# Fv notebook: WhiB family transcriptional regulator from Streptomyces

Target, WhiB family transcriptional regulator: MSETRGIATAQMPNWRTLAACADVVDPDVMFPKPSDAAGTARAKAVCSHCPVRDLCLADALADEGGKTKDRRHGVLGGLTPAQRYGLYNRLRMRQKKQAAA

Starting Fv, VH then VL, each numbered sequentially: VH: EVQLQQSGAELVRPGASVKLSCKASGYIYTIPYVHWVKQTPVHGLEWIGAINTNKQSTVYNQKFKGKATLTADISSTTAYMELRSLTSEDSAVYFCISGGTETIADYWGQGTTLTVSS VL: DIVMTQSPSSLAVSAGEKVTLSCKSSQSFLLIELNDNYLAWYQQKPGLSPTLLIYWTSKRASGVPDRFTGSGSGTDFTLTITSVQAEDLAVYYCKQNVSQVTFGGGTKLEIK

This is the structural model for those sequences.
């Protein structure tokens, strides 16, 4: 996680000024309820034109660390809290496999 | 519904600069990004960069840093791309692209043909 | 930097045939997870601007006939056209917009 944040900071320290979520008319657009499929699609559509989506995702994962699914919030980097938690777990498992090899 | 009208074809000499324009109309609930793309027969579509028109923040494909400069005029809803130190390799069709927030649809301008010839 | 590689570079088929176009991304564990959500296909007919066919790997854009099907995951993605029609003459591009934007080199489809 710290490697991901360090890479994002080194490559483009002002990337937040490009982030799509900073320019939405209604800031709650990025926080749909888990059961709201249409709201989730709208939030992902905001991210679909954003050129710094990977940096936003890396920053969110680093900030969230090992938080469980219910302690993650909003669509960040184009992913829901559940998707980011799933990604976190896959990255942890990959790191464990590399360490054991 | 977003419509993008690009400036007309350009015929320029090597070493010169050119400024291409992309005027948006029908703009409702759209995230204020404009992307620019170069098209040649050899390389196909190449992304040049993007500008957040509200913040005037830009990001460039490394290949086009120093070649392209993106700007925007919010009051006229027009985005610009300046290409400098032109060579024959800059001859291409250039597209601007904007998106909408309520759907995934993106909107492409009609393209501007740039010919760099001595 | 993500590289998008399309194959074949061109092909010609008879009307009514099925075609499958390939798009492969360079590998990164973070970007692979995102590519499943932000991989798109574009169609560019001669003399026209590109238009969106498929977004999020498999979702058809509005007005796109259901003979166009996108699929794939990880680094390997395909666009399938069942029963190709004469109006499908175009160049087809895949695109990732996870880390900046990268297009594939395109596949030119001709109808015999």
């Amino acid at each position: 996680m710290s490697e991901t944040r360090g890479i994002a900071t080194a490559q483009m320290p002002n990337w937040r000024t490009l982030a799509a979520c900073a320019d939405v008319v209604d800031p709650d657009v990025m926080f749909p309820k888990p059961s709201d499929a249409a709201g989730t699609a709208r939030a992902k559509a905001v991210c679909s034109h954003c050129p710094v989506r990977d940096l936003c995702l890396a920053d969110a994962l680093a900030d969230e660390g090992g938080k469980t699914k219910d302690r993650r919030h909003g669509v960040l980097g184009g992913l829901t809290p559940a998707q980011r938690y799933g990604l976190y777990n896959r990255l942890r498992m990959r790191q464990k496999k590399q360490a054991a090899a | 519904e977003v419509q993008l009208q690009q400036s007309g074809a350009e015929l320029v000499r090597p070493g010169a600069s050119v400024k291409l324009s992309c005027k948006a109309s029908g703009y409702i609930y759209t995230i204020p990004y404009v992307h620019w793309v170069k098209q040649t027969p050899v390389h196909g579509l190449e992304w040049i960069g993007a500008i957040n028109t509200n913040k005037q923040s830009t990001v460039y494909n490394q290949k086009f840093k120093g070649k392209a400069t993106l700007t925007a005029d919010i009051s006229s809803t027009t985005a610009y791309m300046e290409l400098r130190s032109l060579t024959s390799e800059d001859s291409a069709v250039y597209f601007c692209i904007s998106g909408g927030t309520e759907t995934i649809a993106d909107y492409w301008g009609q393209g501007t043909t740039l010919t760099v010839s001595s | 930097d993500i590289v998008m590689t399309q194959s074949p570079s061109s092909l010609a088929v008879s009307a009514g045939e099925k075609v499958t176009l390939s798009c492969k991304s360079s590998q990164s564990f973070l970007l692979i997870e995102l590519n499943d959500n932000y991989l798109a296909w574009y169609q560019q007919k001669p003399g026209l601007s590109p238009t969106l066919l498929i977004y999020w790997t498999s979702k058809r854009a509005s007005g796109v006939p259901d003979r166009f099907t996108g699929s794939g995951s990880g680094t390997d993605f395909t666009l399938t056209i069942t029963s190709v029609q004469a109006e499908d003459l175009a160049v087809y591009y895949c695109k990732q917009n996870v880390s900046q934007v990268t297009f594939g080199g395109g596949t030119k489809l001709e109808i015999k």

Every structure and binding call below was computed by structure prediction; none was measured.

## CDR-H1 and CDR-L1, with first changes in CDR-H2

So, the VH Y33F/A105T design versus the parent sequence: the two were predicted to bind about the same. In CDR-H1, Y33 packed on the target's L18, A20, H49, C50 and P51, and its side chain hydrogen-bonded to the backbone of L18, A19 and A20. F33 kept most of the packing but none of those bonds. A105, in CDR-H3, sat only close to H49, as did T105. The retained aromatic packing may have offset the lost polar contacts. The parent sequence stood.

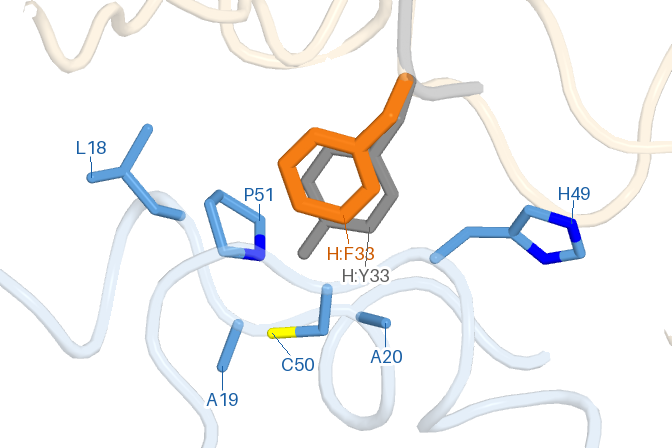
VH Y33F beside target residues L18, A19, A20, H49, C50 and P51, with the old side chain gray, the new one orange and the target blue. Each close-up shows one of several predicted models, with close polar atoms joined by dashes; the text goes by what most predictions agree on, which may be fewer bonds.

If the binder was edited by VL E33D/Y38P, it was predicted to bind far less strongly. Both positions lie in CDR-L1. E33 packed on the target's L87 and formed a salt bridge with R90; Y38 packed on S48, R53 and G78 and hydrogen-bonded to the backbone of K44 and G78. The variant's placement was too uncertain to compare contacts. Proline's lack of a ring and hydroxyl at 38 may have mattered. Neither replacement was kept.

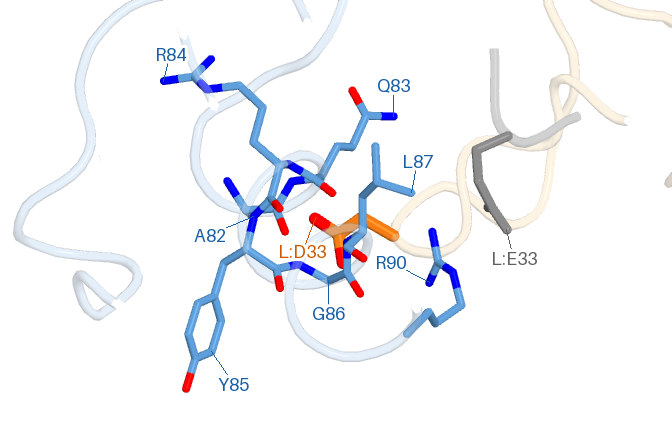
VL E33D laid onto the earlier design's pose, near target residues A82 to L87 and R90.

VH A50G/VL E33P: by prediction, a far worse binder. A50, in CDR-H2, made only slight contact with the target's P51, while E33 held the L87 packing and R90 salt bridge. Again the modelled pose was unreliable. Proline cannot carry glutamate's charge, a plausible but unisolated cause. The parent sequence was unchanged.

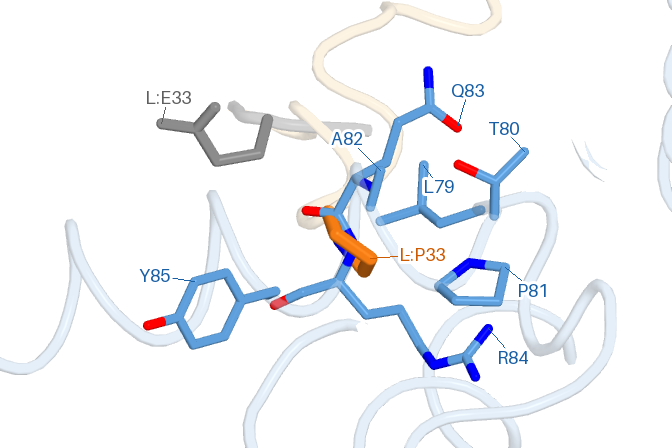
VL E33P laid onto the earlier design's pose, near target residues L79 to Y85.

After VH K55R/VL Y38V/N97S, the binder was expected to show a loss in affinity relative to the parent sequence. In CDR-H2, K55 packed on the target's T17. Y38 had the contacts already described, and N97, in CDR-L3, packed on R53 and hydrogen-bonded to it and to the backbone of S48. The new contacts could not be read with confidence. Valine's inability to replace tyrosine's side-chain hydrogen bonds may have contributed. All three replacements were dropped.

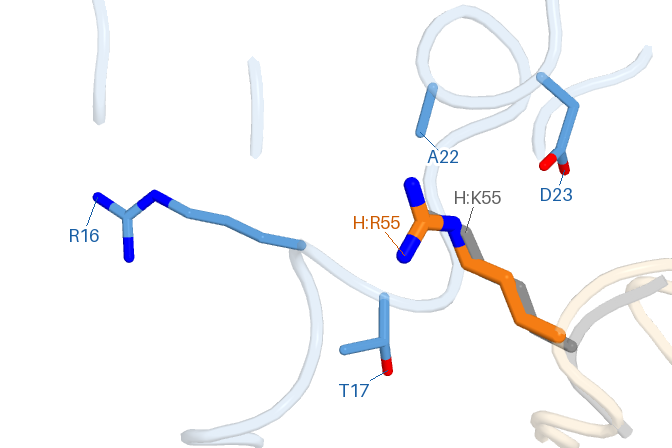
VH K55R near target residues R16, T17, A22 and D23.

So, VH S57A/VL E33D/Y38D versus the parent sequence: binding was predicted to be about the same. In CDR-H2, S57 lost its hydrogen bonds to the target's T17, and A57 packed only on L18. D33 made no steady contact, giving up the R90 salt bridge. D38 hydrogen-bonded to S48 and formed a new salt bridge with R53. That opposite-charge pairing may have compensated for part of what was lost. The parent sequence was retained.

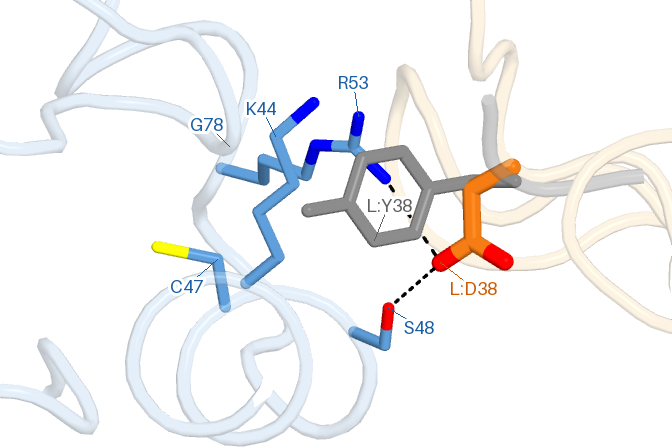
VL Y38D near target residues K44, C47, S48, R53 and G78.

If the binder was edited by VH P32G/Y33H/VL E33D, it was predicted to bind more strongly. G32 only brushed the target's D23, where P32 had packed. H33 kept a side-chain hydrogen bond to the backbone of L18 and packing on P51, fewer contacts than Y33 had made. D33 again lacked a steady partner. Elsewhere, VH E102 packed on V29 and the backbone of A105 hydrogen-bonded to H49. The contacts do not clearly explain the gain or assign it to one replacement. G32, H33 and D33 entered the parent sequence together.

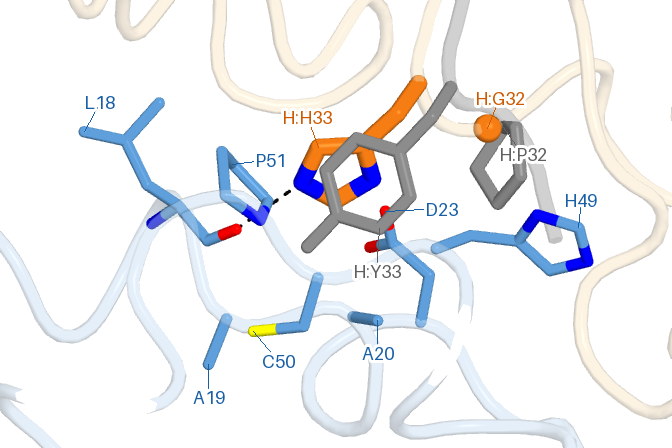
VH Y33H and P32G near target residues L18, A19, A20, D23, H49, C50 and P51.

## CDR-H3, CDR-L2 and CDR-L3

VH G99N/VL W56Q: a worse binder, by prediction. In CDR-H3, G99 had barely met the target's H49, whereas N99 packed on it. In CDR-L2, W56 packed on A41 and K44 and hydrogen-bonded to S48; Q56 kept only the S48 bond. The backbone bonds from VH T103 and A105 to H49 also disappeared. Losing tryptophan's broad aromatic surface was a likely contributor. Neither replacement was adopted.

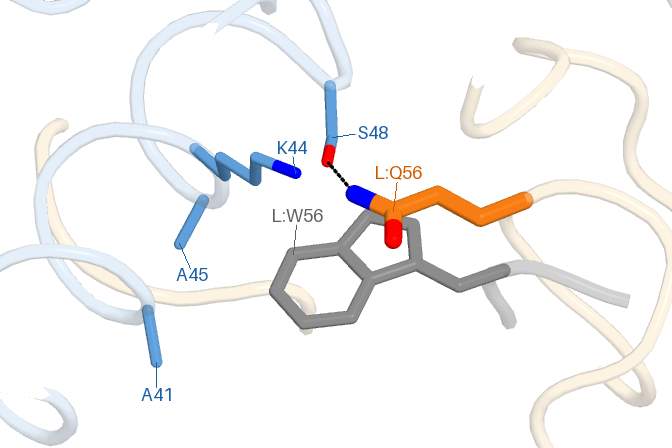
VL W56Q near target residues A41, K44, A45 and S48.

After VH G100E/VL V98F, the binder was expected to show a gain in affinity over the parent sequence. The backbone of E100, in CDR-H3, hydrogen-bonded to the target's H49, though A105 lost its similar bond. In CDR-L3, V98 had only skimmed R53 and D54; F98 packed on D54 and L57 and shared a backbone-to-backbone hydrogen bond with D54. The larger aromatic side chain probably suited nonpolar L57. E100 and F98 were carried forward as a pair.

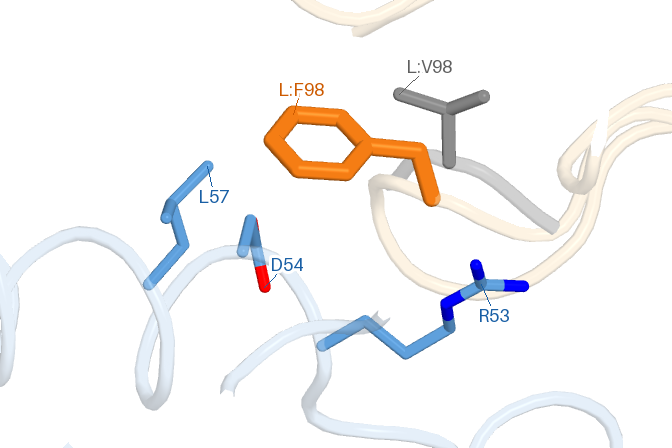
VL V98F near target residues R53, D54 and L57.

## CDR-H2, with CDR-L1 and CDR-L3

So, VH N54R/S57A/A105L versus the parent sequence: the design was predicted to bind far more weakly. In CDR-H2, N54 packed on the target's D23, while S57 hydrogen-bonded to T17 and packed on T17 and L18. A105 stayed near H49. No dependable pose showed what replaced these contacts. Leucine's extra bulk at 105 may have been awkward, but the trial could not isolate it. The parent sequence remained in place.

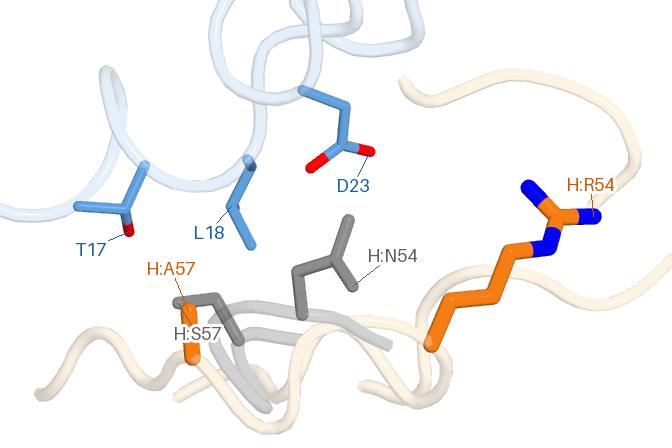
VH S57A and N54R near target residues T17, L18 and D23.

If the binder was edited by VL I32L/Y38P, it was predicted to bind far less strongly. I32 had no steady target contact, and L32 gained packing on the target's L87. P38 still packed on R53 but lost tyrosine's hydrogen bond to the backbone of G77. VH E102 also lost its packing on R42 and V46. Loss of the polar aromatic side chain at 38 offers a partial explanation. Both replacements were set aside.

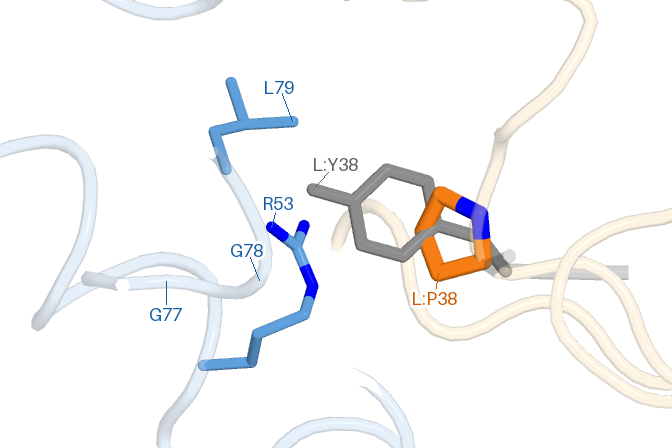
VL Y38P near target residues R53, G77, G78 and L79.

VH N52P/VL F98M: a worse binder, by prediction. N52, in CDR-H2, had hydrogen-bonded to the target's D23 and to the backbone of T17; P52 merely packed on L18. M98 lost the packing on D54 and L57 and the backbone pairing with D54. Proline's side chain cannot make asparagine's hydrogen bonds, one probable cause among two changes. The parent sequence kept N52 and F98.

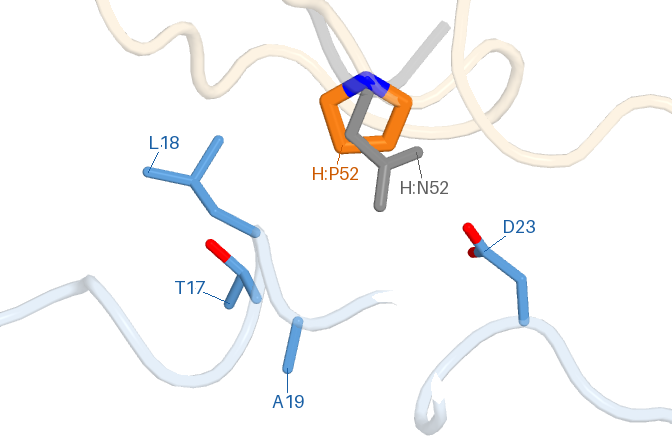
VH N52P near target residues T17, L18, A19 and D23.

After VL L34M/S99R, the binder was expected to show near parity in affinity with the parent sequence. In CDR-L1, L34 packed on the target's L87 and R90, and M34 packed on L79, Q83 and L87. In CDR-L3, S99 exchanged a hydrogen bond with D54 for R99's salt bridge to the same residue. Both sites kept suitable chemistry, nonpolar at 34 and polar opposite D54, which may account for the tie. L34 and S99 stayed.

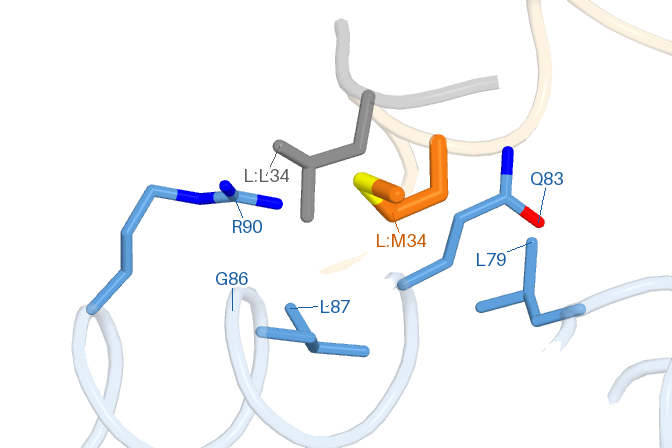
VL L34M near target residues L79, Q83, G86, L87 and R90.

So, VH K55R/G99P versus the parent sequence: the design was predicted to bind more tightly. R55 kept K55's packing on the target's T17 and added a side-chain hydrogen bond to the backbone of A22. P99 packed on H49, which G99 had hardly met. N54 also gained a hydrogen bond to D23. Arginine's greater hydrogen-bonding capacity may have helped, though the two replacements were not separated. R55 and P99 joined the parent sequence.

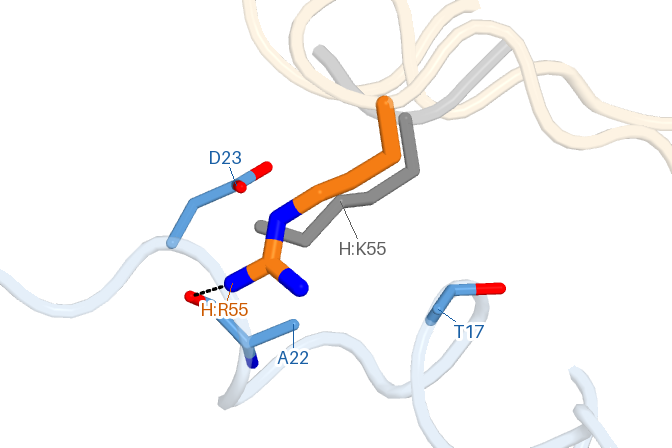
VH K55R near target residues T17, A22 and D23.

If the binder was edited by VH A105S/VL L34R, it was predicted to bind less strongly. S105 remained close to the target's H49 without firm contact. R34 lost L34's packing on L87 and R90, and F98 lost its backbone pairing with D54. A positive charge probably suited the neighborhood of R90 poorly. The parent sequence was not altered.

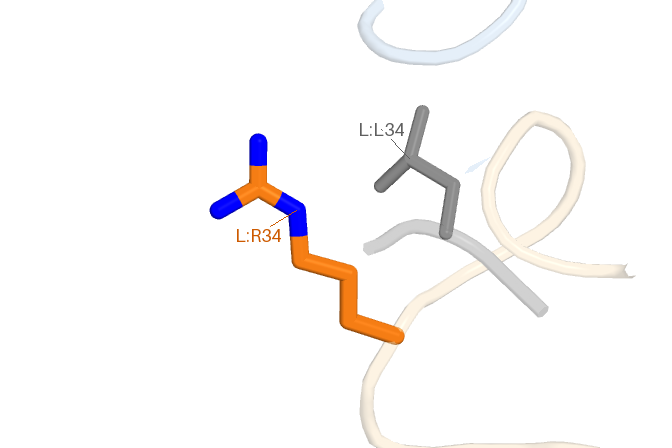
VL L34R, with the old binder laid onto the new pose and no target residue close enough to be drawn.

VH H35Q/N54S/S57V: a far worse binder, by prediction. H35, in CDR-H1, had packed on the target's P51; Q35 instead hydrogen-bonded to the backbone of H49. S54 lost the bond to D23, and V57 lost the bond to T17 while still packing on L18. Losing two polar contacts in CDR-H2 together may have been costly. None of the three was retained.

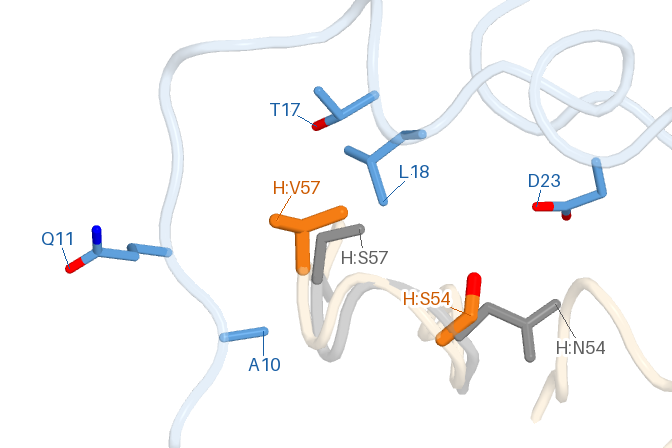
VH S57V and N54S near target residues A10, Q11, T17, L18 and D23.

After VH N52G/VL S99T, the binder was expected to show a large loss in affinity relative to the parent sequence. G52 lost both the hydrogen bond to the target's D23 and the one to the backbone of T17. T99 only touched the edge of D54, losing serine's hydrogen bond. Glycine's lack of a functional side chain likely contributed. N52 and S99 were kept.

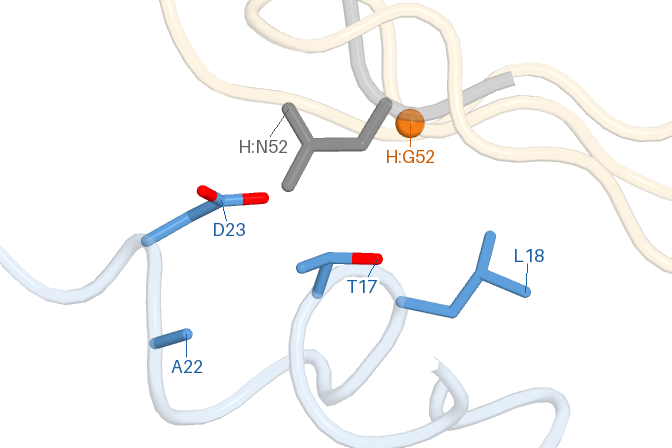
VH N52G near target residues T17, L18, A22 and D23.

So, VL L30I/L34F/K95R versus the parent sequence: predicted binding was about the same. I30 made no steady contact, little different from L30. F34 packed on the target's Q83 and L87, while R95, in CDR-L3, gained hydrogen bonds to H49 and the backbone of S48. Another nonpolar side chain at 34 was evidently tolerated in the model, but the added bonds brought no predicted gain. The parent sequence stood.

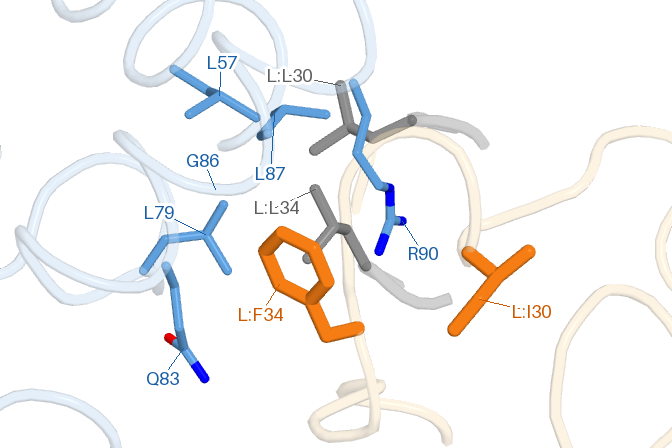
VL L34F and L30I near target residues L57, L79, Q83, G86, L87 and R90.

## The assembled interface

The best design was therefore the parent sequence carrying VH P32G/Y33H/K55R/G99P/G100E and VL E33D/V98F. It was predicted to bind far more strongly than the starting Fv.

Final Fv, VH then VL: VH: EVQLQQSGAELVRPGASVKLSCKASGYIYTIGHVHWVKQTPVHGLEWIGAINTNRQSTVYNQKFKGKATLTADISSTTAYMELRSLTSEDSAVYFCISPETETIADYWGQGTTLTVSS VL: DIVMTQSPSSLAVSAGEKVTLSCKSSQSFLLIDLNDNYLAWYQQKPGLSPTLLIYWTSKRASGVPDRFTGSGSGTDFTLTITSVQAEDLAVYYCKQNFSQVTFGGGTKLEIK

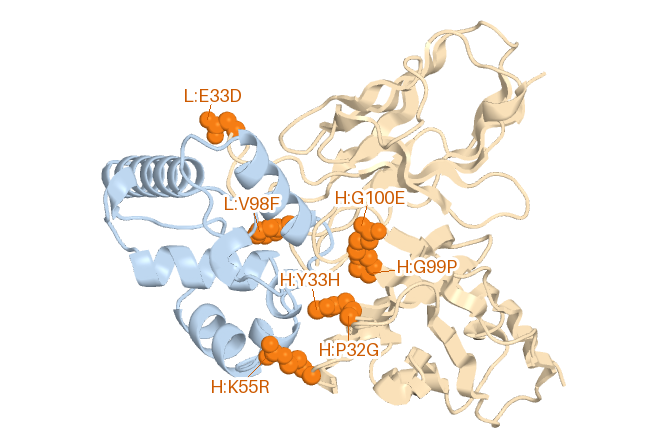
The whole final complex, with the target pale blue, the binder pale orange and side chains that differ from the start as orange spheres.

## What this target wants from a binder

The predictions favor a polar CDR-H2 facing the target's T17, A22 and D23: N52 and N54 to hydrogen-bond with D23, R55 to reach T17 and A22, and probably S57 for T17. Both designs that changed N52 lost predicted affinity, as did both that changed N54, always alongside other replacements. S57A appeared once in a tie, so serine's value is less certain. At VH 33, histidine was carried forward and phenylalanine tied with tyrosine.

On VL, the predictions favor tyrosine at 38, tryptophan at 56, a nonpolar side chain at 34 and phenylalanine at 98 against L57. Y38D held level in one combination, so tyrosine is not the only option. At 99, serine or arginine can engage acidic D54. The salt bridge from E33 to R90 appears dispensable, since D33 lacked it in the improved design.

The predictions advise against proline at VL 38, present in two large losses, and arginine at VL 34, near R90. Proline at VL 33 and leucine at VH 105 also look risky, but each was tried once, in company. Proline is not unwelcome everywhere: P99 in CDR-H3 arrived with a predicted gain, shared with R55.